# Fitting a minibinder to the exposed strands of DEHA2D00176p

An exposed β-strand poses two chemical problems at once. Its backbone needs hydrogen-bond partners in the proper register, while the oily, aromatic and charged side chains around it need neighbours of suitable shape and polarity. Here a 71-residue minibinder meets such a site, built from strands and nearby helices, on DEHA2D00176p from Debaryomycetaceae.

Target sequence: MCFHIPEKKDYYGMFFNELVINEKIASSQFASNFPKLLVSGYWNGLADHPMHIFEYLGREIPEKKWDKKKVHTTIKSRLEELHSLGISHNDVRLENIHVSELGKISLIDFGLSDSSNNEKRKRLDFESLDFILEVHSSS

Starting binder: IKRLELDGLTIDSIKDNVKKIKDFIVENFGEEAIKRVTVRALIPGDEELAEELTKDLKEEGFKAVIFLIPN

Backbone model:
């Protein structure tokens, strides 16, 4: 007897999509502004387990103190760069904004991204950025 | 972007797999890269495997490990 299970995310497709998007970014003039994907791999077996190895992504933005203006300005620039390549991120949220020990702010996780040059999705990237900063703007 | 294919991930093969990952990183990017990378992987429905793999990777010097464990 089969249960009807809600449609799950295609995590395997997300790893493949991440590879494709990272290849496009790496071949662009903006490559140095994004974390580098160094290794794309997987474990063969009954259920394959995909693995990606990036240059260090840093930590999620700290709860107590983060420079909202710097984050907004930086991530907006990253989104503009992606959008100029026809890429929309499609998953802009605080968990996907990391900061290194030296303070470099990076946008990560291109598993849901696409390169369809879709103006609605580009607009939603900016709206998502504004929303997370608005929600986390209380002192 | 380098490609790495490994065989079978089980509790019993974790040490060998971690060594292979480490050796691959060292060969292609140098030993210093171990502490300067993030390993991100999908381990469906197996928290014990993900925890042990995380532990062993960190013992070998990897600084950041992220596992996705969907049901």
């Amino acid at each position: 007897m089969c249960f009807h299970i809600p449609e799950k995310k295609d995590y395997y497709g997300m790893f493949f999509n991440e590879l494709v998007i990272n290849e496009k970014i790496a071949s662009s003039q903006f490559a140095s502004n994004f974390p580098k994907l160094l290794v794309s791999g997987y474990w063969n077996g009954l259920a394959d387990h995909p693995m990606h190895i990036f240059e260090y992504l840093g930590r999620e933005i700290p709860e107590k103190k983060w420079d909202k203006k710097k984050v907004h300005t930086t991530i907006k620039s990253r989104l503009e760069e992606l959008h100029s390549l026809g890429i929309s991120h499609n998953d802009v949220r605080l968990e996907n904004i990391h900061v290194s020990e030296l303070g470099k702010i990076s946008l990560i996780d291109f598993g849901l991204s696409d390169s369809s040059n879709n103006e609605k999705r580009k607009r939603l990237d900016f709206e998502s950025l504004d929303f997370i900063l608005e929600v986390h703007s209380s002192s | 972007i380098k490609r790495l294919e490994l065989d079978g991930l089980t509790i019993d093969s974790i040490k060998d797999n971690v060594k292979k990952i480490k050796d691959f990183i060292v060969e292609n990017f140098g030993e210093e890269a171990i502490k300067r990378v993030t390993v991100r992987a999908l381990i469906p429905g197996d928290e014990e495997l993900a925890e042990e793999l995380t532990k062993d990777l960190k013992e070998e010097g990897f600084k950041a490990v992220i596992f996705l464990i969907p049901n």

All structures are modelled, and the effects on binding are predicted from them rather than measured. Each mutant is compared with the parent sequence, meaning the best design so far. Residues belong to the binder unless identified as the target's.

## R40K+P44I+A64N

Is R40K+P44I+A64N a better binder than the parent sequence? No, they are predicted to be on par. In strand 2, R40 forms salt bridges with target E18 and D109; lysine keeps the first and meets target F54. I44 keeps proline's neighbours and adds a backbone hydrogen bond to target H49, while N64, like alanine, rests on target Y56. The parent sequence stays.

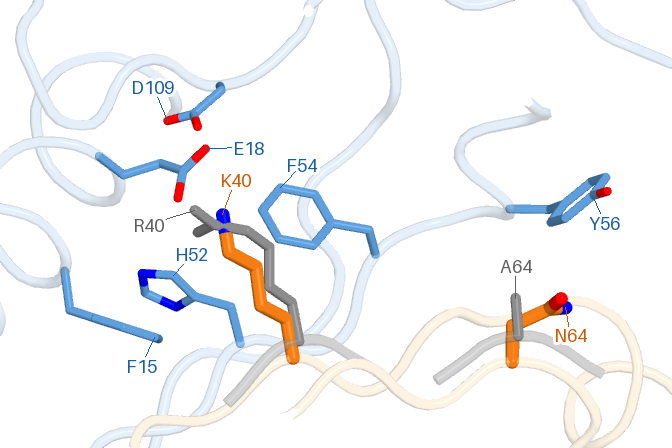
R40K and A64N near target E18, F54, Y56 and D109, with old side chains gray, new ones orange and target residues blue. Here and below, any dashes link polar atoms that lie close in one sampled model; the text goes by what most predictions agree on, which may be fewer bonds.

## E5Q+L6Y+I25R

Is it true that E5Q+L6Y+I25R costs some binding? Yes, the predicted loss is large. In helix 1, I25 lies against target I53, whereas arginine finds no lasting partner, perhaps because a charge suits this oily patch poorly. Q5 also loses glutamate's hydrogen bond to target Y42. Y6 newly reaches target M51, but the combination is dropped.

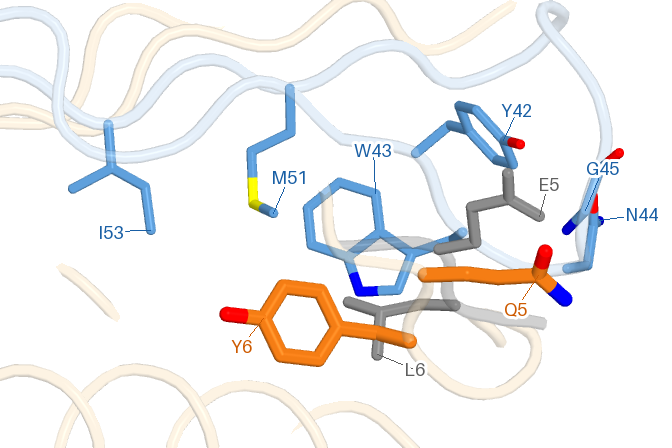
L6Y and E5Q beside target Y42, W43, G45 and M51.

## E5L+I21Y+L53I

Would E5L+I21Y+L53I mature affinity? No, it sharply erodes predicted affinity. L5 cannot make glutamate's hydrogen bond to target Y42, and I53 keeps leucine's contact with target W43. Y21 adds a bond to the backbone of target Y42, yet its helix neighbour N17 loses one to target W43. The larger ring may crowd helix 1.

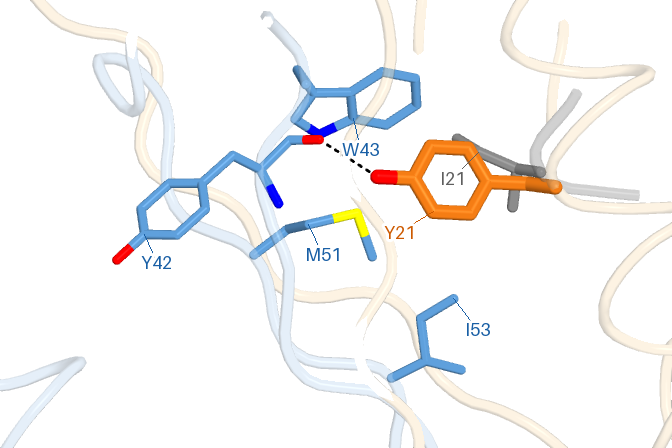
I21Y among target Y42, W43, M51 and I53.

## F24I+R36H+R40I

Would one anticipate weaker binding from F24I+R36H+R40I? Yes, weaker binding is predicted. I24 still touches target V39, and H36 keeps the backbone bond to target Y56. I40 trades both of arginine's salt bridges for contact with target F15 and F54, which suggests that oily packing does not replace the charge here.

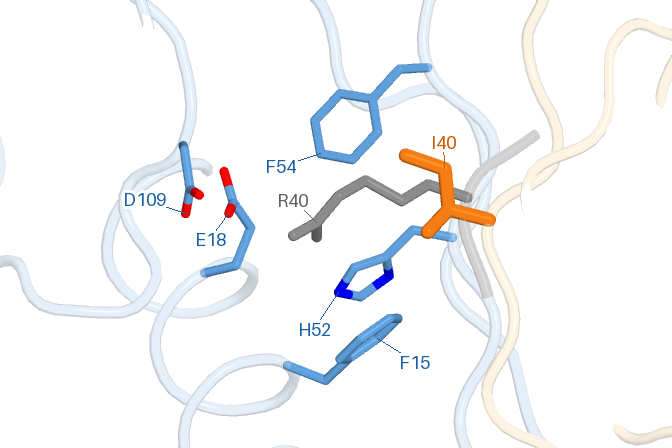
R40I with target F15, E18, F54 and D109.

## T38V+A64N

What affinity change is expected for T38V+A64N? None to speak of is predicted. Valine replaces threonine's hydroxyl with a methyl, keeping the backbone bond to target F54 and settling against the rings of target F54 and Y56. N64 also stays against target Y56. Despite the added packing, neither mutation is adopted here.

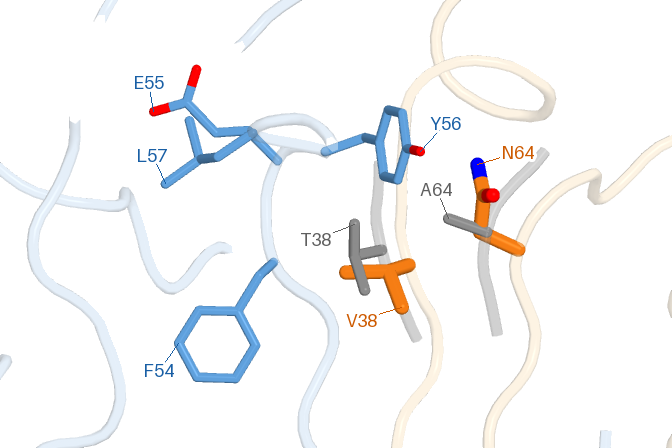
T38V and A64N beside target F54 and Y56.

## V37H+T38H+A41L

Does V37H+T38H+A41L make a better binder? No, it is predicted to be a far poorer one. All three strand 2 side chains grow and gain neighbours: H37 reaches target L38, H38 target F54, and L41 target W43. Meanwhile N17 loses its bond to target W43 and F29 leaves target V39, so bulk on this strand may displace helix 1.

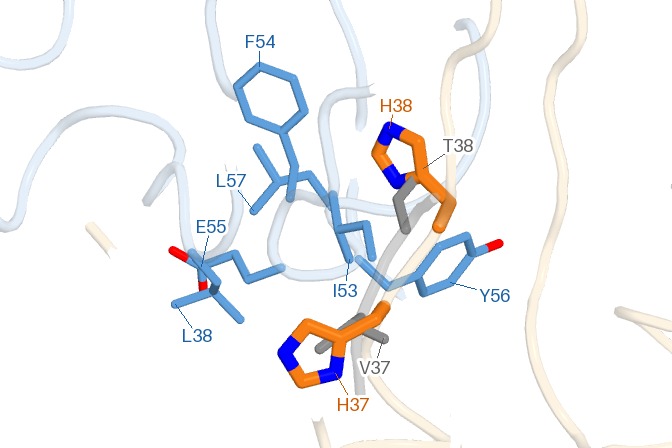
T38H and V37H near target L38, I53 and F54.

## I1P+R36K

Is it true that I1P+R36K sacrifices binding? No, it gains binding in the prediction. At the N-terminus, P1 keeps isoleucine's contacts with target L37 and V39 but, in this model, not those with target L19 and E23. K36 preserves the backbone bond to target Y56. Elsewhere, L4 meets target M51 and D7 bonds to target N44. Proline may steady the start of strand 1, though neither mutation is tested alone. This mutant becomes the parent sequence.

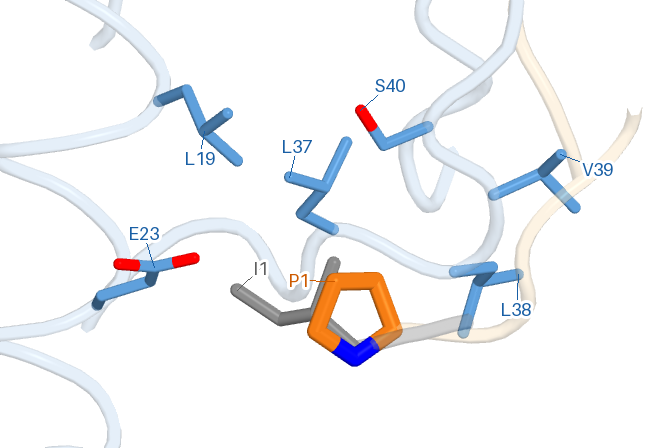
I1P with target L19, E23, L37 and V39.

## A41H+I43E+L68W

Would A41H+I43E+L68W count as affinity maturation? No, computed affinity falls steeply. H41 keeps target M51 but loses alanine's contact with target W43, and E43, like isoleucine, only grazes the target. In strand 3, W68 moves onto target Y11, M14, F15 and D109, giving up leucine's contact with target F3 and backbone bond to target H4. Disturbed strand pairing may contribute.

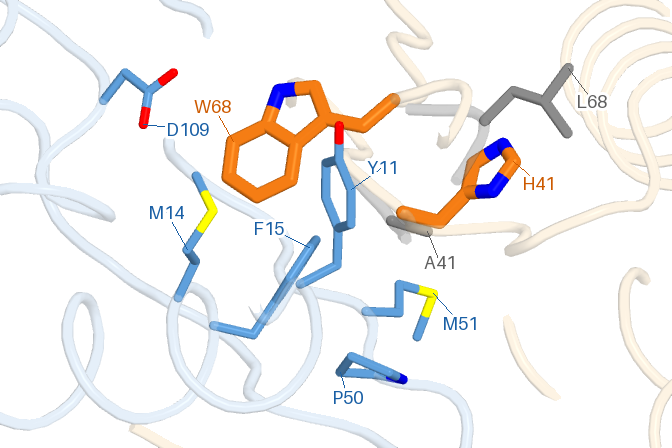
L68W and A41H near target Y11, M14, F15 and M51, with the old binder overlaid on the new pose.

## K2R+R3F

Should K2R+R3F bind less well than the parent sequence? No, comparable binding is expected. Position 2 holds target L38 and S40 through its backbone, which arginine does just as lysine did. F3 leans on target S40, which R3 only brushed. Both positions seem tolerant, and the parent sequence stays.

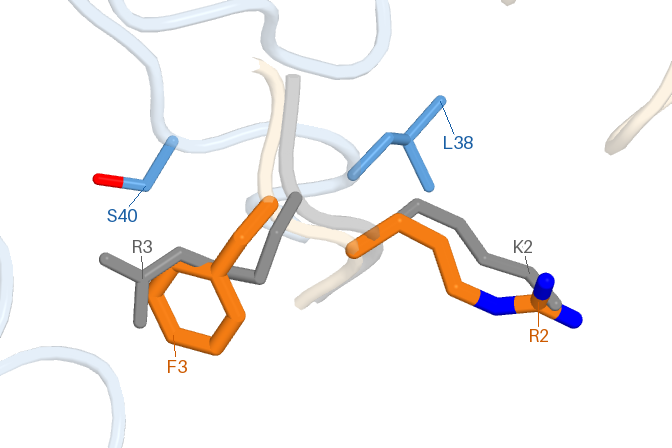
K2R and R3F alongside target L38 and S40.

## L6I+K35V+L68T

How is affinity expected to change with L6I+K35V+L68T? A large decrease is predicted. In the parent sequence, L6 pairs with target Y42 and N44 and L68 with target H4, while K35 hardly meets the target. The mutant cannot be placed reliably, so no new contacts explain the result.

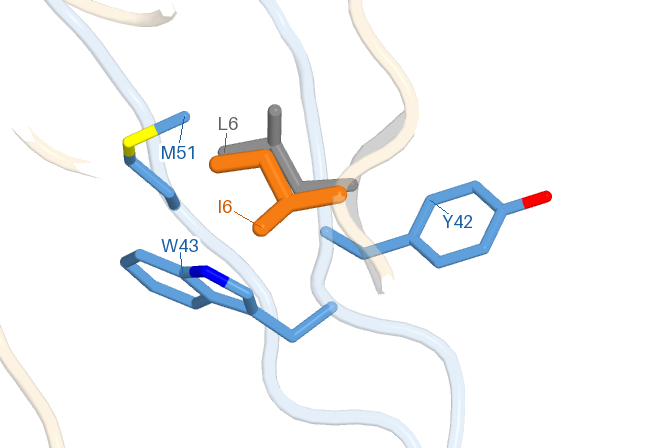
L6I near target Y42, W43 and M51, with the mutant overlaid on the earlier design's pose.

## D7G+N17S

Is D7G+N17S the better binder? No, it is modelled as level with the parent sequence. G7 replaces aspartate's hydrogen bond to target N44 with one between backbones, and the shorter S17 still bonds to target W43. Both polar links survive, but neither mutation is carried forward.

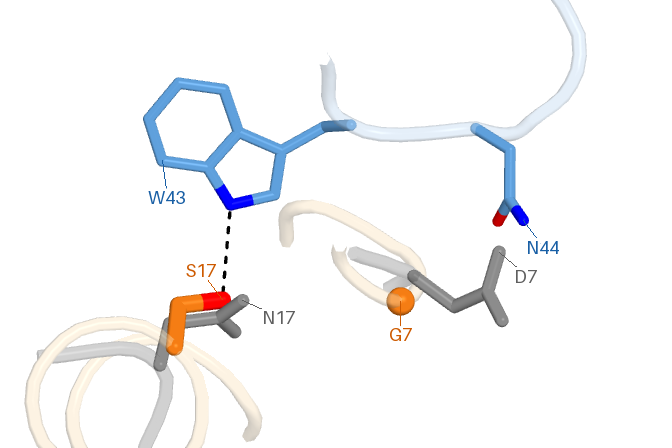
D7G and N17S beside target W43 and N44.

## L4S+R40K

Is it true that L4S+R40K gives up binding? Yes, a great deal is predicted to be lost. S4 retains the backbone bonds to target S40 and Y42 but loses leucine's packing against target V39 and M51. K40 bridges to target D109 as well as E18. Since R40K was tolerated earlier, the missing leucine is the likelier cause.

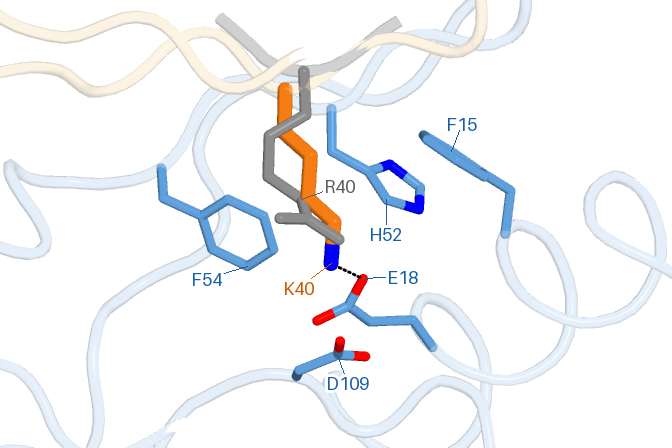
R40K among target F15, E18, F54 and D109.

## T38V+R40K+P44I

Is T38V+R40K+P44I an affinity-maturing change? Yes, predicted affinity improves. V38 adds packing against target F54 and Y56. K40 leaves target F54 but pairs with both target E18 and D109, where this parent's arginine reached only the first. I44 exchanges proline's packing on target H49 for a backbone bond to it, and touches target Y12.

All three enter the parent sequence. Each appeared earlier in a neutral mutant containing A64N, so the gain may reflect their combination, the changed background or the absence of N64.

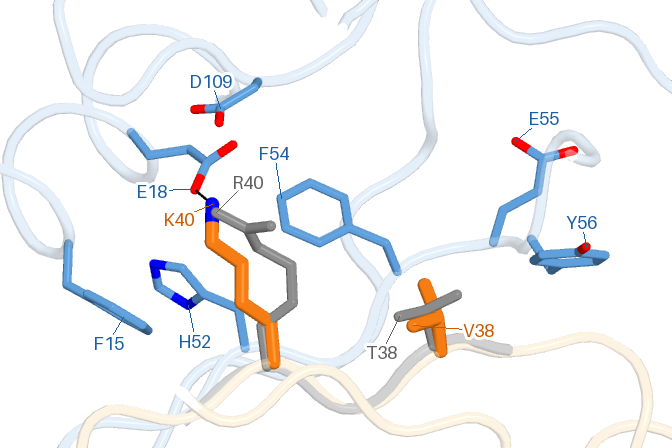
R40K and T38V with target E18, F54, Y56 and D109.

## G8P+A64N+P70I

Would one expect G8P+A64N+P70I to bind less well? Yes, the prediction is weaker binding. P8, which has no amide hydrogen, loses glycine's backbone bond to target N44. N64 touches target Y56 instead of pairing with target M1 as alanine did. I70 fits more closely against target I5 and Y11, apparently without repaying these losses.

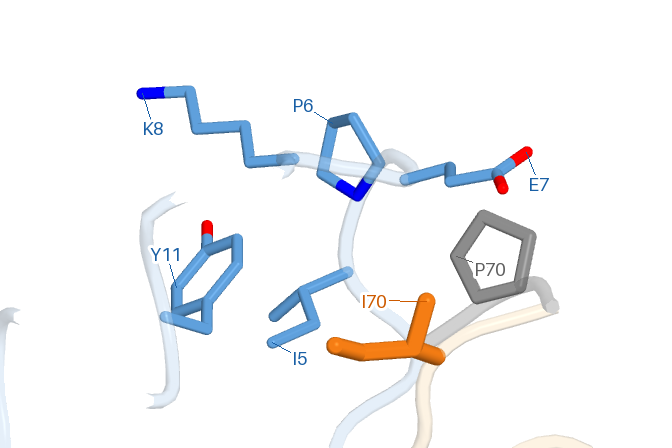
P70I near target I5, P6 and Y11.

## K36R+L53M+A64G

What should K36R+L53M+A64G do to affinity? A decrease is computed. R36 keeps the backbone bond to target Y56, but in helix 3, M53 only skims target W43, where leucine sat snugly. G64 loses the pairing with target M1, possibly because flexible glycine holds a strand poorly.

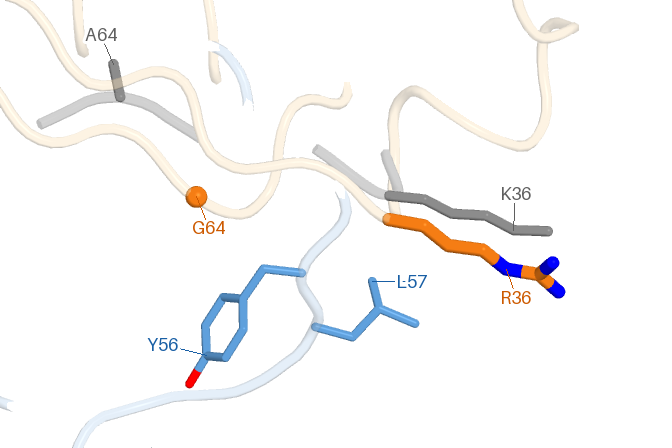
K36R and A64G beside target Y56 and L57.

## K2L+L9I+K40G

Does K2L+L9I+K40G bind better than the parent sequence? No, it is predicted to bind far worse. L2 keeps its backbone bonds, and I9 holds target W43 while losing target H49. G40 still pairs with target H52 but has no side chain for target F15, E18 or D109, which is probably the main cost.

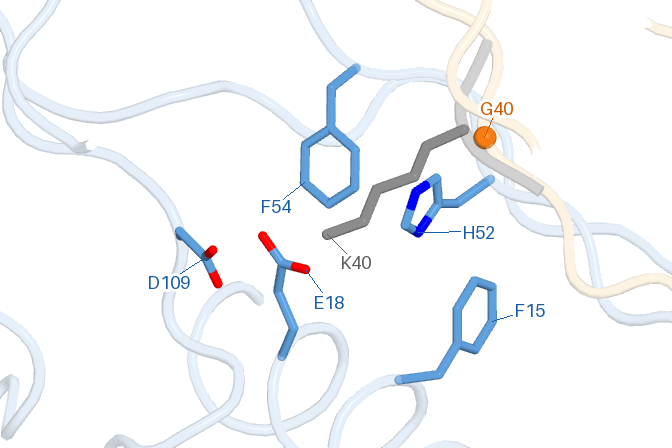
K40G with target F15, E18, H52 and D109.

## K40H+L42F+L49H

Is it true that K40H+L42F+L49H weakens binding? Yes, the modelled loss is severe. Histidine, shorter than lysine and mostly neutral, makes neither salt bridge at position 40. F42 stays on target F15 and P50 but loses leucine's contact with target Y11 and its backbone bond to target H49. Position 49 has only a faint contact to lose, so the strand 2 mutations seem more responsible.

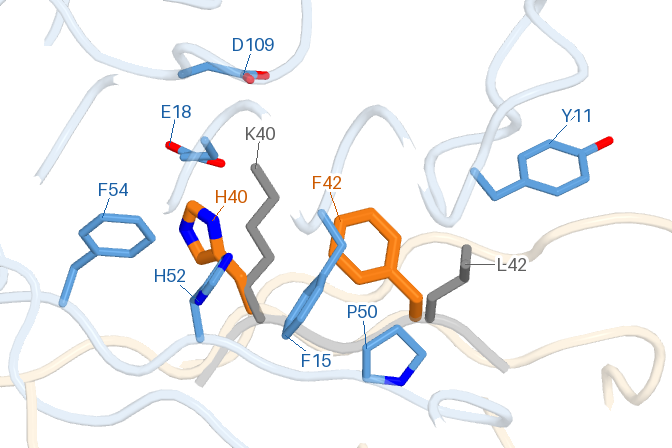
L42F and K40H among target Y11, F15, E18, P50 and D109.

## I21S+F24W+I25L

Would I21S+F24W+I25L mature affinity? No, predicted affinity erodes badly. W24 and L25 both extend to target L38, but small, polar S21 gives up isoleucine's close fit against target W43 and M51. L6 and G8 also lose their backbone pairing, suggesting that helix 1 packing supports the neighbouring strand.

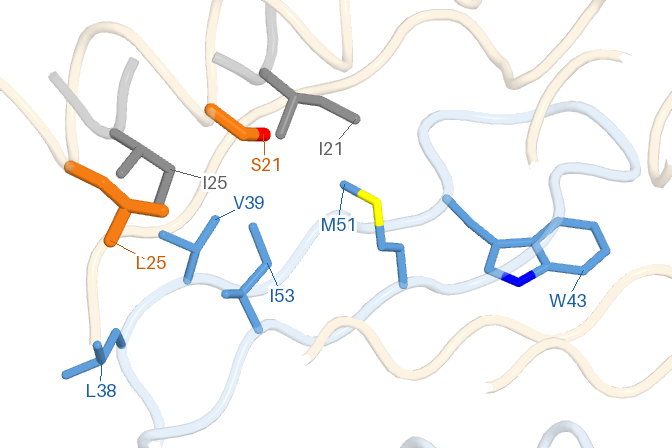
I25L and I21S near target L38, V39, W43, M51 and I53.

## V39I+I66K

What is the expected affinity change for V39I+I66K? Essentially none is predicted. I39 covers target M51 and I53 as valine did. K66 loses isoleucine's backbone pairing with target M1 and F3, while K63 gains a salt bridge to target E101 that may compensate. The parent sequence stays.

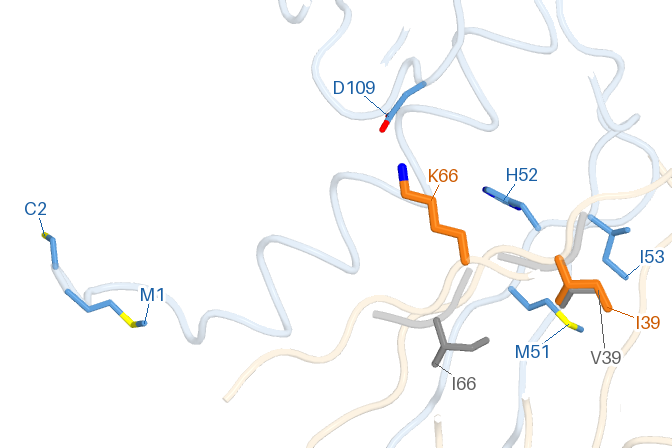
V39I and I66K with target M1, M51, I53 and D109.

## What this target wants

The best design overall is I1P+R36K+T38V+R40K+P44I, which has a confidently modelled interface and is predicted to bind better than the starting binder.

Final sequence: PKRLELDGLTIDSIKDNVKKIKDFIVENFGEEAIKKVVVKALIIGDEELAEELTKDLKEEGFKAVIFLIPN

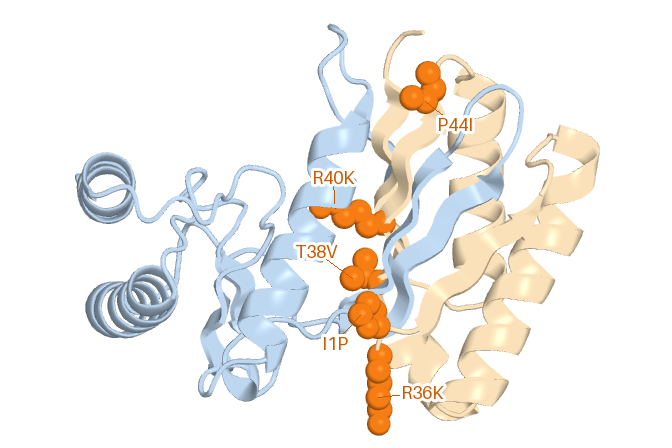
The whole final complex, with the target pale blue, the binder pale orange and side chains that differ from the start as orange spheres.

The predictions favor a binder held by backbone pairing: positions 2, 4 and 6 along target L38 to N44, positions 38, 40 and 42 along target P50 to F54, and positions 64, 66 and 68 along target M1 to I5. Over the oily patch of target V39, W43, M51 and I53, they favor aliphatic side chains, namely L4, L6, I21, I25 and L53, with a small residue at 41 and a hydrogen-bonding one at 17.

On strand 2, they favor a positive charge at 40 for target E18 and D109, with V38, L42 and I44 against the target's aromatic rings. P1 and K36 are favored as a pair, while positions 2, 3, 7 and 39 appear to allow some variety.

Because the mutations come in groups, individual blame is an inference. Still, the predictions argue against removing the charge at 40, putting polar residues on the oily patch, or adding bulk between helix 1 and the strands, even when that bulk creates new contacts.